# Shaping a minibinder against a bacterial tyrosine phosphatase

A tryptophan on a short helix is the landmark of this site on a bacterial protein tyrosine phosphatase, an enzyme that removes phosphate from tyrosine. Nearby lie a stretch of loop and a helix bearing a proline and a leucine. All structures here were modelled, and every verdict on binding came from a prediction, never from an experiment.

Target sequence: MNKIKILFVCHGNICRSPMAEAVMKKIAEDAGKSDMFEISSAAVSSEAAGCSVHPLANKMLKKHGISSFSHIACQMSTDDYSHYDRILVMDESNMRRVMTMTGNDPSGKISMLNEIEIDDPWYTNDFETAYEQIESGCKALFDNLMKELELKDASEGI

Starting 77-residue minibinder: VKELAEELVELLKKVDEKEVKYAFYEAIDDEDVREKFFKKYPKIKEKFDELKSKGYGLSHLAYIAVNRDEDVLKLFQ

The two are predicted to dock like this:
């Protein structure tokens, strides 16, 4: 079975997109579906490349039972665009940057993770609100992907 | 701003790591703990206030204080 490849993207890849990666992996694991997914995260900017996840983001993950997550920030590449099936961004600024970086998303694979913009806790210092919005978006994404697989299996009707 | 962050990192390195992590990780939401820390280390307070005047805040200080490495400094321009 080919994996569903998901990339979460934010500005620096130290707060929001690492939390989204960790949360989505946890959701898939709890559902017994880890083998169906390849999940990663990246930044629109190279400013934080090589930096570790923000300690307050990791503290929030630990509060919610995710205690062994680590990640090193990296900038999204053109190879990443070709590789991933779904690319989820956190806010409108991220969307504008990835549209420029990808030549206006010719494959139609980029969308907002949540209908509400997820503000950058790097500046707001509000990691809890960011986590809640990320978790809500990841749960909806997972549910939609499972429905898509069920519909695909039914339409292929054996 | 990078120079201010470099000075802040050097000052924080002179403080016991457990004390720093208590103030800026474990008890980050406790303003009284932070105020006592700043009273004990007024030069750190001074540099943090200079960074605050340039649009940086508690999450930036927490990142510097906990990670204590030069890679974090590229986030401060």
């Amino acid at each position: 079975m080919n994996k569903i490849k998901i990339l979460f993207v934010c500005h620096g890849n130290i707060c929001r997109s690492p939390m989204a990666e960790a949360v989505m992996k946890k959701i898939a694991e709890d559902a017994g579906k880890s083998d169906m997914f390849e999940i990663s995260s990246a930044a629109v900017s190279s400013e934080a490349a090589g930096c570790s996840v923000h300690p307050l983001a990791n503290k929030m993950l630990k509060k919610h039972g995710i205690s062994s997550f680590s990640h090193i920030a990296c900038q999204m590449s053109t190879d990443d665009y070709s590789h991933y099936d779904r690319i989820l961004v956190m806010d409108e600024s991220n969307m504008r940057r990835v549209m420029t970086m990808t030549g206006n998303d010719p494959s139609g694979k980029i969308s907002m993770l949540n209908e509400i913009e997820i503000d950058d806790p790097w500046y707001t210092n509000d990691f809890e609100t960011a986590y809640e919005q990320i978790e809500s978006g990841c749960k909806a994404l997972f549910d939609n992907l499972m429905k898509e697989l069920e519909l695909k299996d039914a339409s292929e009707g054996i | 701003v990078k120079e201010l962050a470099e000075e802040l990192v050097e000052l924080l390195k002179k403080v016991d790591e457990k004390e720093v992590k208590y103030a800026f990780y474990e008890a980050i939401d406790d303003e009284d703990v932070r105020e006592k820390f700043f009273k004990k280390y007024p030069k750190i307070k001074e540099k943090f206030d200079e960074l605050k005047s340039k649009g940086y805040g508690l999450s930036h200080l927490a990142y510097i204080a906990v990670n204590r490495d030069e890679d974090v400094l590229k986030l401060f321009q």

In the starting model, binder residues Ser59, His60, Tyr63, Leu75 and Phe76 surrounded the target's Trp122. The binder's Tyr25, Ile28, Ala62 and Val66 covered the target's Pro55 and Leu56. Each design below was made from the best one so far, called the reference, and compared with it. All changes were to the binder.

## The fifth helix and its neighbours

The first design combined Phe24 to Ala, Tyr25 to His, Leu58 to Gln and Tyr63 to Val, for a large predicted loss. No reliable complex emerged. Tyr25 had rested on the target's Pro55 and Lys59, while Tyr63 had lain against its Ile14, His54, Pro55 and Trp122 and hydrogen-bonded to its Ser52 backbone. Shrinking both rings probably removed useful surface, though the four changes could not be separated.

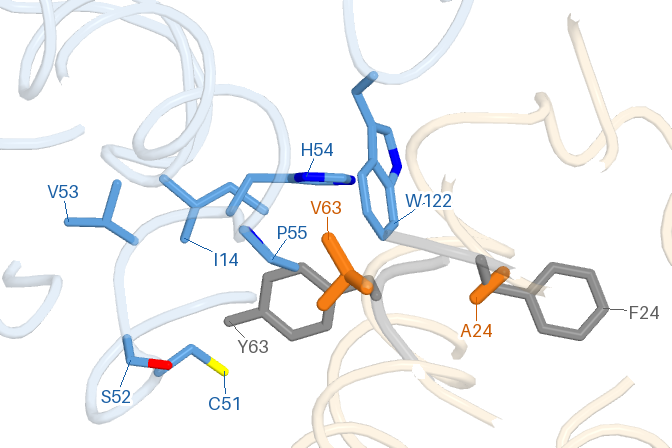
Tyr63 to Val and Phe24 to Ala near target His54, Pro55 and Trp122, with old side chains gray, new ones orange and target residues blue. In every panel, a dashed line is a polar contact in that particular model; the text follows the consensus of the predictions, so the two can differ.

With Tyr63 to Ser, Val66 to Met and Leu75 to Val, predicted affinity decreased. Of the tyrosine's partners, serine kept only the target's Trp122. Val75 no longer reached the target's Cys51, while Met66 still lay on its Pro55. The two shorter side chains plausibly left the interface underfilled.

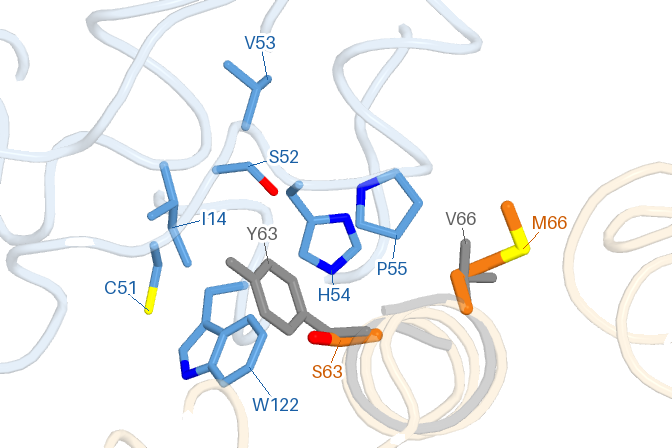
Tyr63 to Ser and Val66 to Met, with target Ile14, His54, Pro55 and Trp122.

Leu58 to Gln, Ser59 to Leu and Asp71 to Ile together brought a large predicted loss, and the binder could not be placed with confidence. Leu58 and Asp71 had only grazed the target. Ser59, in the fifth helix, had hydrogen-bonded to the target's His54 and Trp122 backbone while nestling against its Asn125 and Phe127. Leucine is bulkier and has no hydroxyl, making it the likeliest culprit.

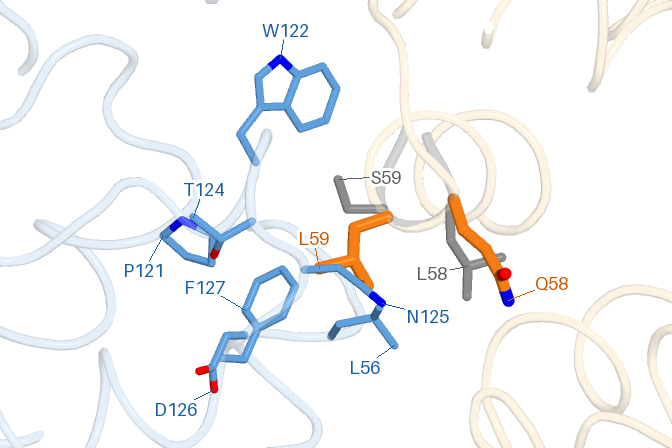
Ser59 to Leu and Leu58 to Gln beside target Pro121, Trp122, Asn125 and Phe127.

The next design carried Leu58 to Met, Ser59 to Ile, Lys74 to Ser and Leu75 to Gly. Predicted affinity fell sharply, leaving no trustworthy arrangement to inspect. Besides crowding the serine's place, it removed the leucine that had sat against the target's Ala48, Cys51 and Trp122. Either could have mattered.

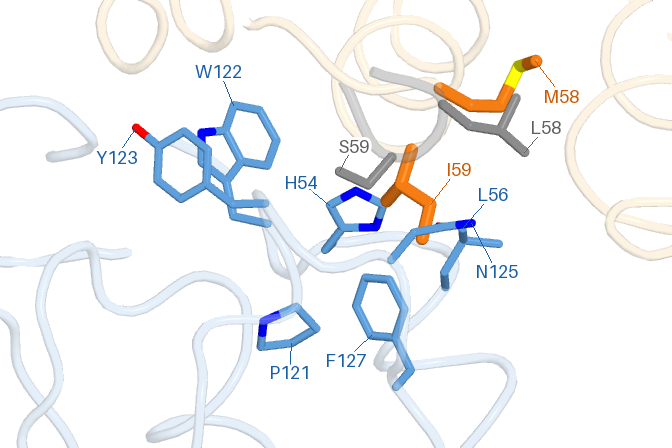
Ser59 to Ile and Leu58 to Met near target His54, Trp122 and Asn125.

Leu58 to His, Asn67 to Asp and Lys74 to Gly produced a predicted loss. His58 and Asp67 remained marginal, but glycine gave up the lysine's hydrogen bond to the target's Ala49 backbone. The binder's His60 also lost its packing on target Tyr123, and Leu75 slipped from target Cys51 toward Glu47. The lysine may have helped seat this edge. The starting design remained the reference.

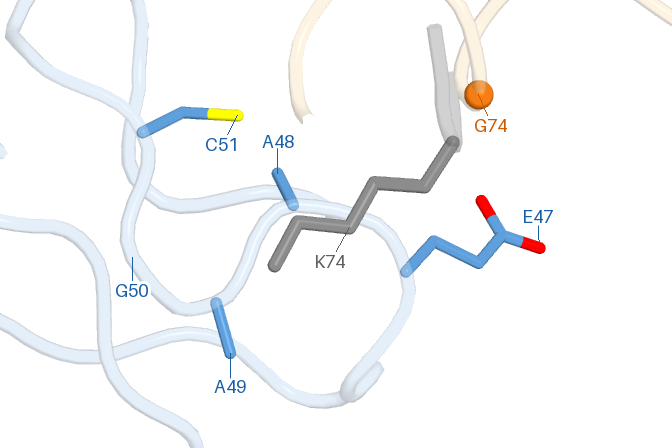
Lys74 to Gly beside the target's Glu47 to Cys51 stretch.

## Around the target's Trp122

His60 to Gln, made alone, gave a predicted gain and became the reference. Glutamine kept the packing on the target's Trp122 and the hydrogen bond to its backbone, but dropped the histidine's other bond to that residue and its contact with Tyr123. Next door, the binder's Ser59 gained a side-chain hydrogen bond to target His54. A flexible amide may have let this helix settle better than a rigid ring did.

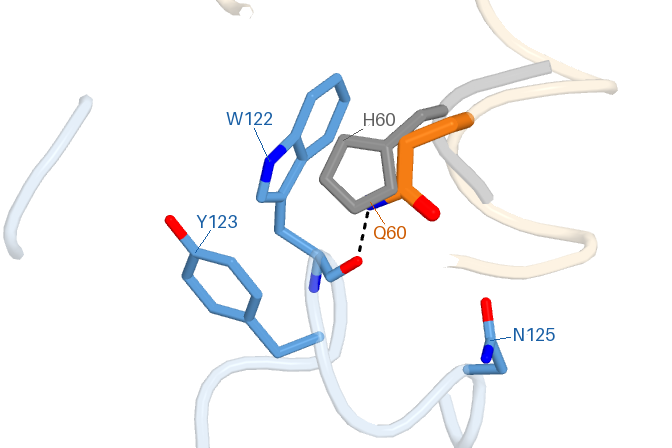
His60 to Gln with target Trp122, Tyr123 and Asn125.

When Tyr25 to Pro, Gly57 to Gln, Ala62 to Leu and Lys74 to His were combined, predicted affinity decreased steeply. The binding geometry became uncertain, so any explanation was tentative. Proline tends to disrupt a helix, leucine added bulk where alanine had already met the target's Leu56, and histidine lacked the reach of the lysine that had bonded to its Ala49 backbone.

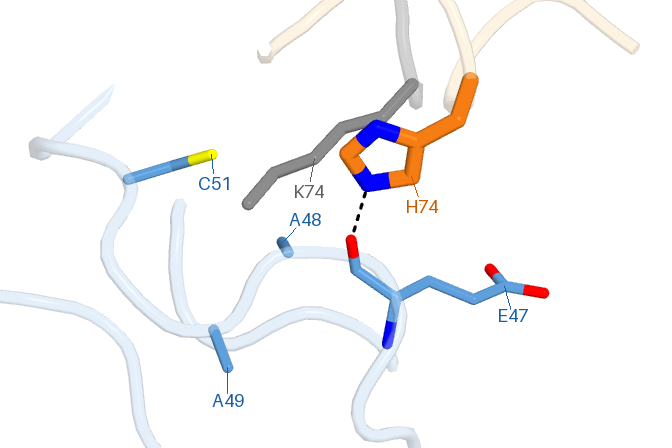
Lys74 to His near target Glu47, Ala48, Ala49 and Cys51.

Glu6 to Lys, Arg68 to Pro and Leu75 to Ile left predicted affinity essentially unchanged, and were not kept. Positions 6 and 68 made no lasting target contact before or after. Ile75 held the target's Ala48 and Trp122 but missed Cys51, while the binder's Asn67 and Glu70 gained hydrogen bonds to target Ser52. These shifts may have offset each other.

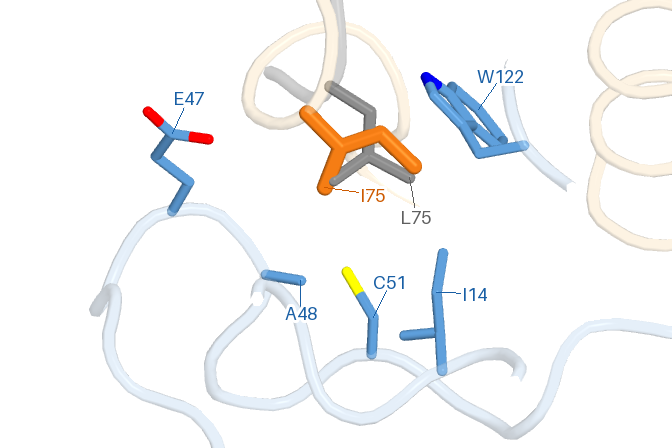
Leu75 to Ile among target Ala48, Cys51 and Trp122.

The single change Tyr63 to Arg caused a large predicted loss, with no dependable model of the complex. The tyrosine had packed against the target's His54, Pro55 and Trp122, three ring-shaped side chains that suit a flat aromatic partner. Arginine has the length, but probably fitted that surface poorly and brought a charge that was costly to bury.

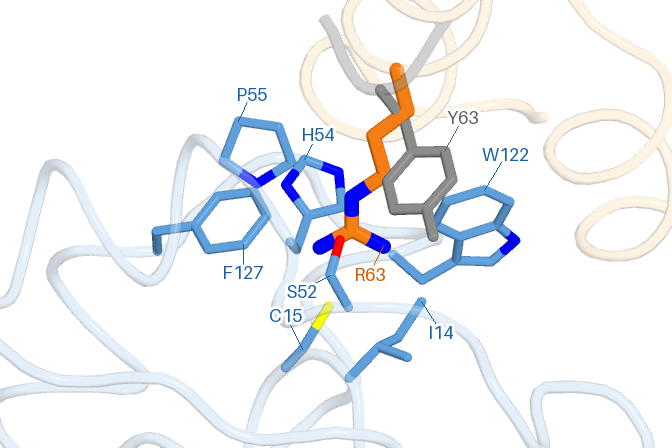
Tyr63 to Arg among target His54, Pro55 and Trp122.

## Along the target's Gly50 to Leu56

Predicted affinity increased with Ile28 to Val, Val66 to Ile and Asn67 to Gly, and all three entered the reference. Val28, in a loop, packed on the target's Leu56, which isoleucine had only brushed in the previous reference. Ile66 stayed on the target's Pro55, and Gly67 hardly touched it. Elsewhere, binder Leu58 settled on target Asn125, Asp71 met Cys51, and Arg68 bonded to the Gly50 backbone. This suggested a better overall seating, attributable to no one change.

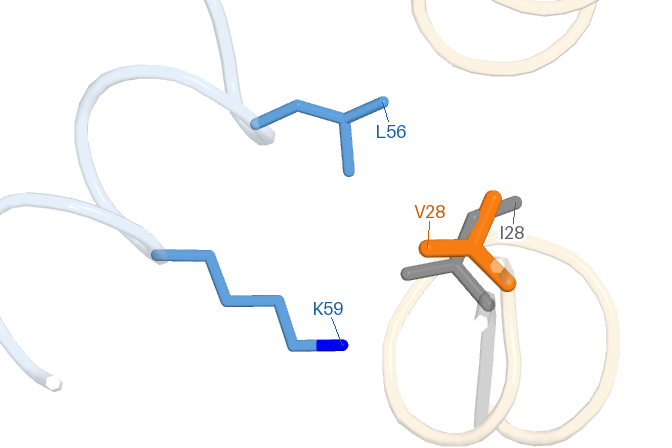
Ile28 to Val beside target Leu56 and Lys59.

Phe24 to Trp, Tyr25 to Asp, Ser59 to Asp and Asp71 to Arg led to a large predicted loss. No convincing complex was found. Ser59 had been hydrogen-bonding to the target's His54, Asn125 and the backbones of Pro121 and Trp122. Aspartate's charged side chain cannot donate to backbone carbonyls as a hydroxyl can. The design also sacrificed Tyr25's ring and altered Asp71, which had bonded to target Ser52.

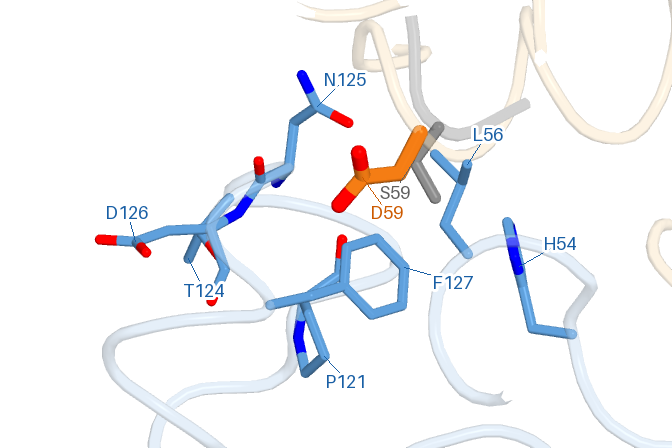
Ser59 to Asp near target His54, Pro121 and Asn125.

A predicted loss followed Lys43 to Glu, Gly67 to Ser and Arg68 to Pro. Position 43 stayed clear of the target, and Ser67 only skimmed it. Proline removed the arginine's hydrogen bond to the target's Gly50 backbone, and the recently gained packing of binder Leu58 and Asp71 disappeared. The same proline had appeared in a neutral design when Arg68 had no partner, so its cost may have depended on context.

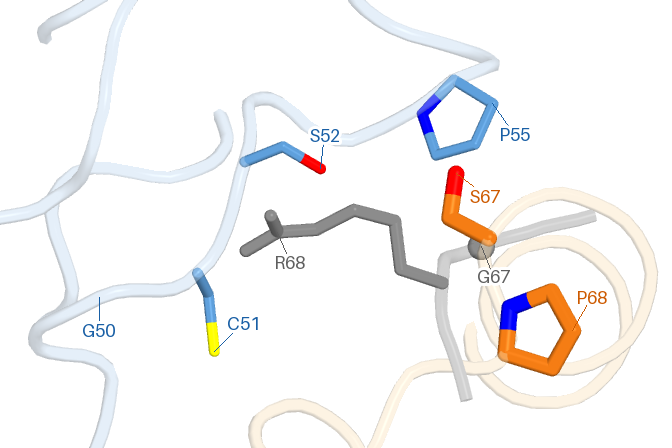
Arg68 to Pro and Gly67 to Ser near target Gly50, Cys51, Ser52 and Pro55.

## The sixth helix and the rest of the binding face

Ala5 to Val, Asp32 to Glu, Asp69 to Glu and Leu75 to Ile yielded a predicted gain, and this design became the reference. Only position 75 touched the target: isoleucine reached its Cys51 as well as Ala48 and Trp122, whereas leucine had by then lost Cys51. Binder Tyr25 added packing on target Leu56, and hydrogen bonding around Leu58 and Ser59 shifted toward target Asn125. Since Ile75 had also appeared in a neutral design, it could not take sole credit.

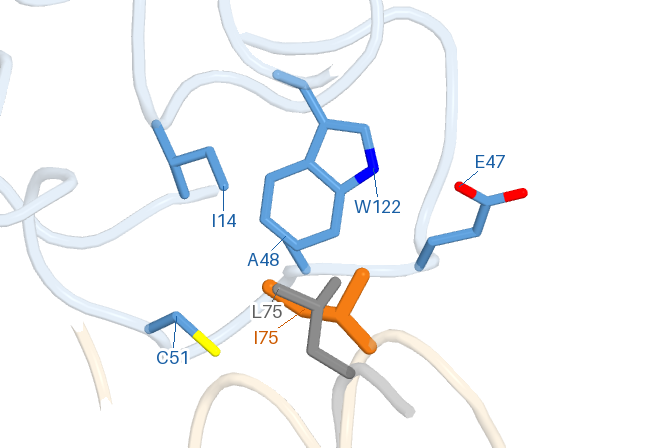
Leu75 to Ile with target Ile14, Ala48, Cys51 and Trp122.

Ile66 to Glu made no appreciable difference to predicted affinity and was not retained. Glutamate still lay on the target's Pro55, now joined by the binder's Arg68. Its carbon stem presumably supplied the packing while its charge stayed in water.

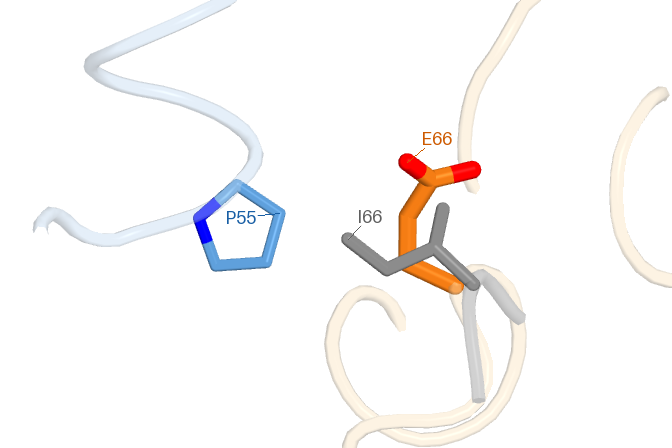
Ile66 to Glu beside target Pro55.

Tyr25 to Phe, Glu26 to Ala, Leu58 to Ala and Ser59 to Thr resulted in a large predicted loss, without a credible bound structure. Threonine keeps a hydroxyl, but its extra methyl may have crowded the space by the target's Pro121, Trp122 and Asn125. Alanine also removed the side chain with which Leu58 had packed on target Asn125, so the cause stayed ambiguous.

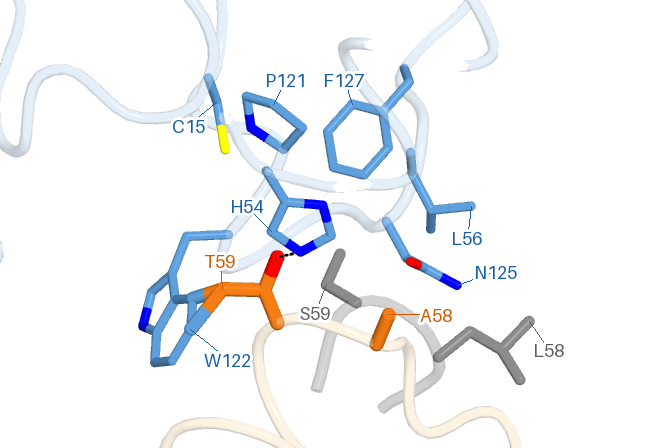
Ser59 to Thr and Leu58 to Ala near target Pro121, Trp122 and Asn125.

With Ile75 to Phe as the only change, predicted affinity decreased greatly, and the binder's placement became unreliable. Isoleucine had fitted against the target's Ala48, Cys51 and Trp122. Both side chains are hydrophobic, so the ring's size and rigidity were the probable obstacles.

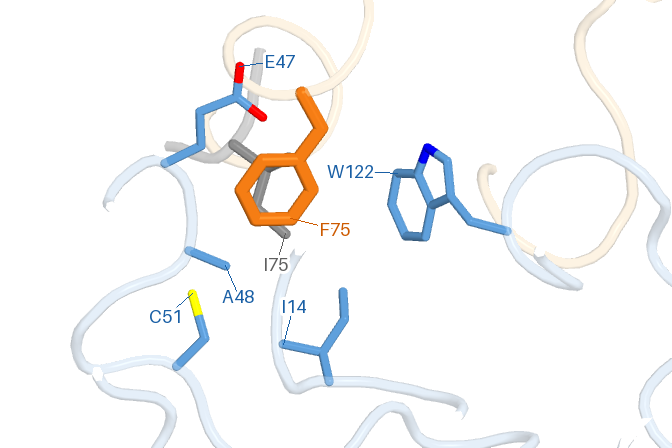
Ile75 to Phe among target Ala48, Cys51 and Trp122.

## What the target wants

The best design carried His60 to Gln, Ile28 to Val, Val66 to Ile, Asn67 to Gly, Ala5 to Val, Asp32 to Glu, Asp69 to Glu and Leu75 to Ile. It had a confidently modelled interface and a large predicted gain over the start.

Final sequence: VKELVEELVELLKKVDEKEVKYAFYEAVDDEEVREKFFKKYPKIKEKFDELKSKGYGLSQLAYIAIGREEDVLKIFQ

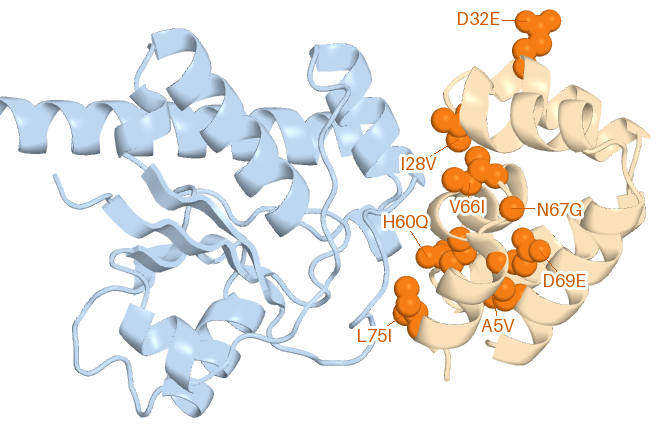
The final complex, with the target pale blue, the binder pale orange and side chains that differ from the start as orange spheres.

The predictions favored enclosing the target's Trp122 with closely fitted binder side chains: aromatic Tyr63, flexible polar Gln60 and a medium aliphatic residue, leucine or isoleucine, at 75. The binder's Tyr56 and Phe76 completed that enclosure but were never varied. Small, hydrogen-bonding Ser59 appeared central, since every replacement accompanied a large predicted loss, although none was tested alone. The same caveat applied to Tyr25.

Over the target's Pro55 and Leu56, the predictions favored Tyr25 with compact nonpolar residues at binder positions 28 and 62, while position 66 accepted isoleucine or glutamate. Binder Arg68 offered hydrogen bonds to the adjoining target loop, finally at Ser52 and Val53. The clearest things to avoid were arginine at 63 and phenylalanine at 75, followed, less certainly, by added bulk or charge at 59 and small side chains at 63 or 75.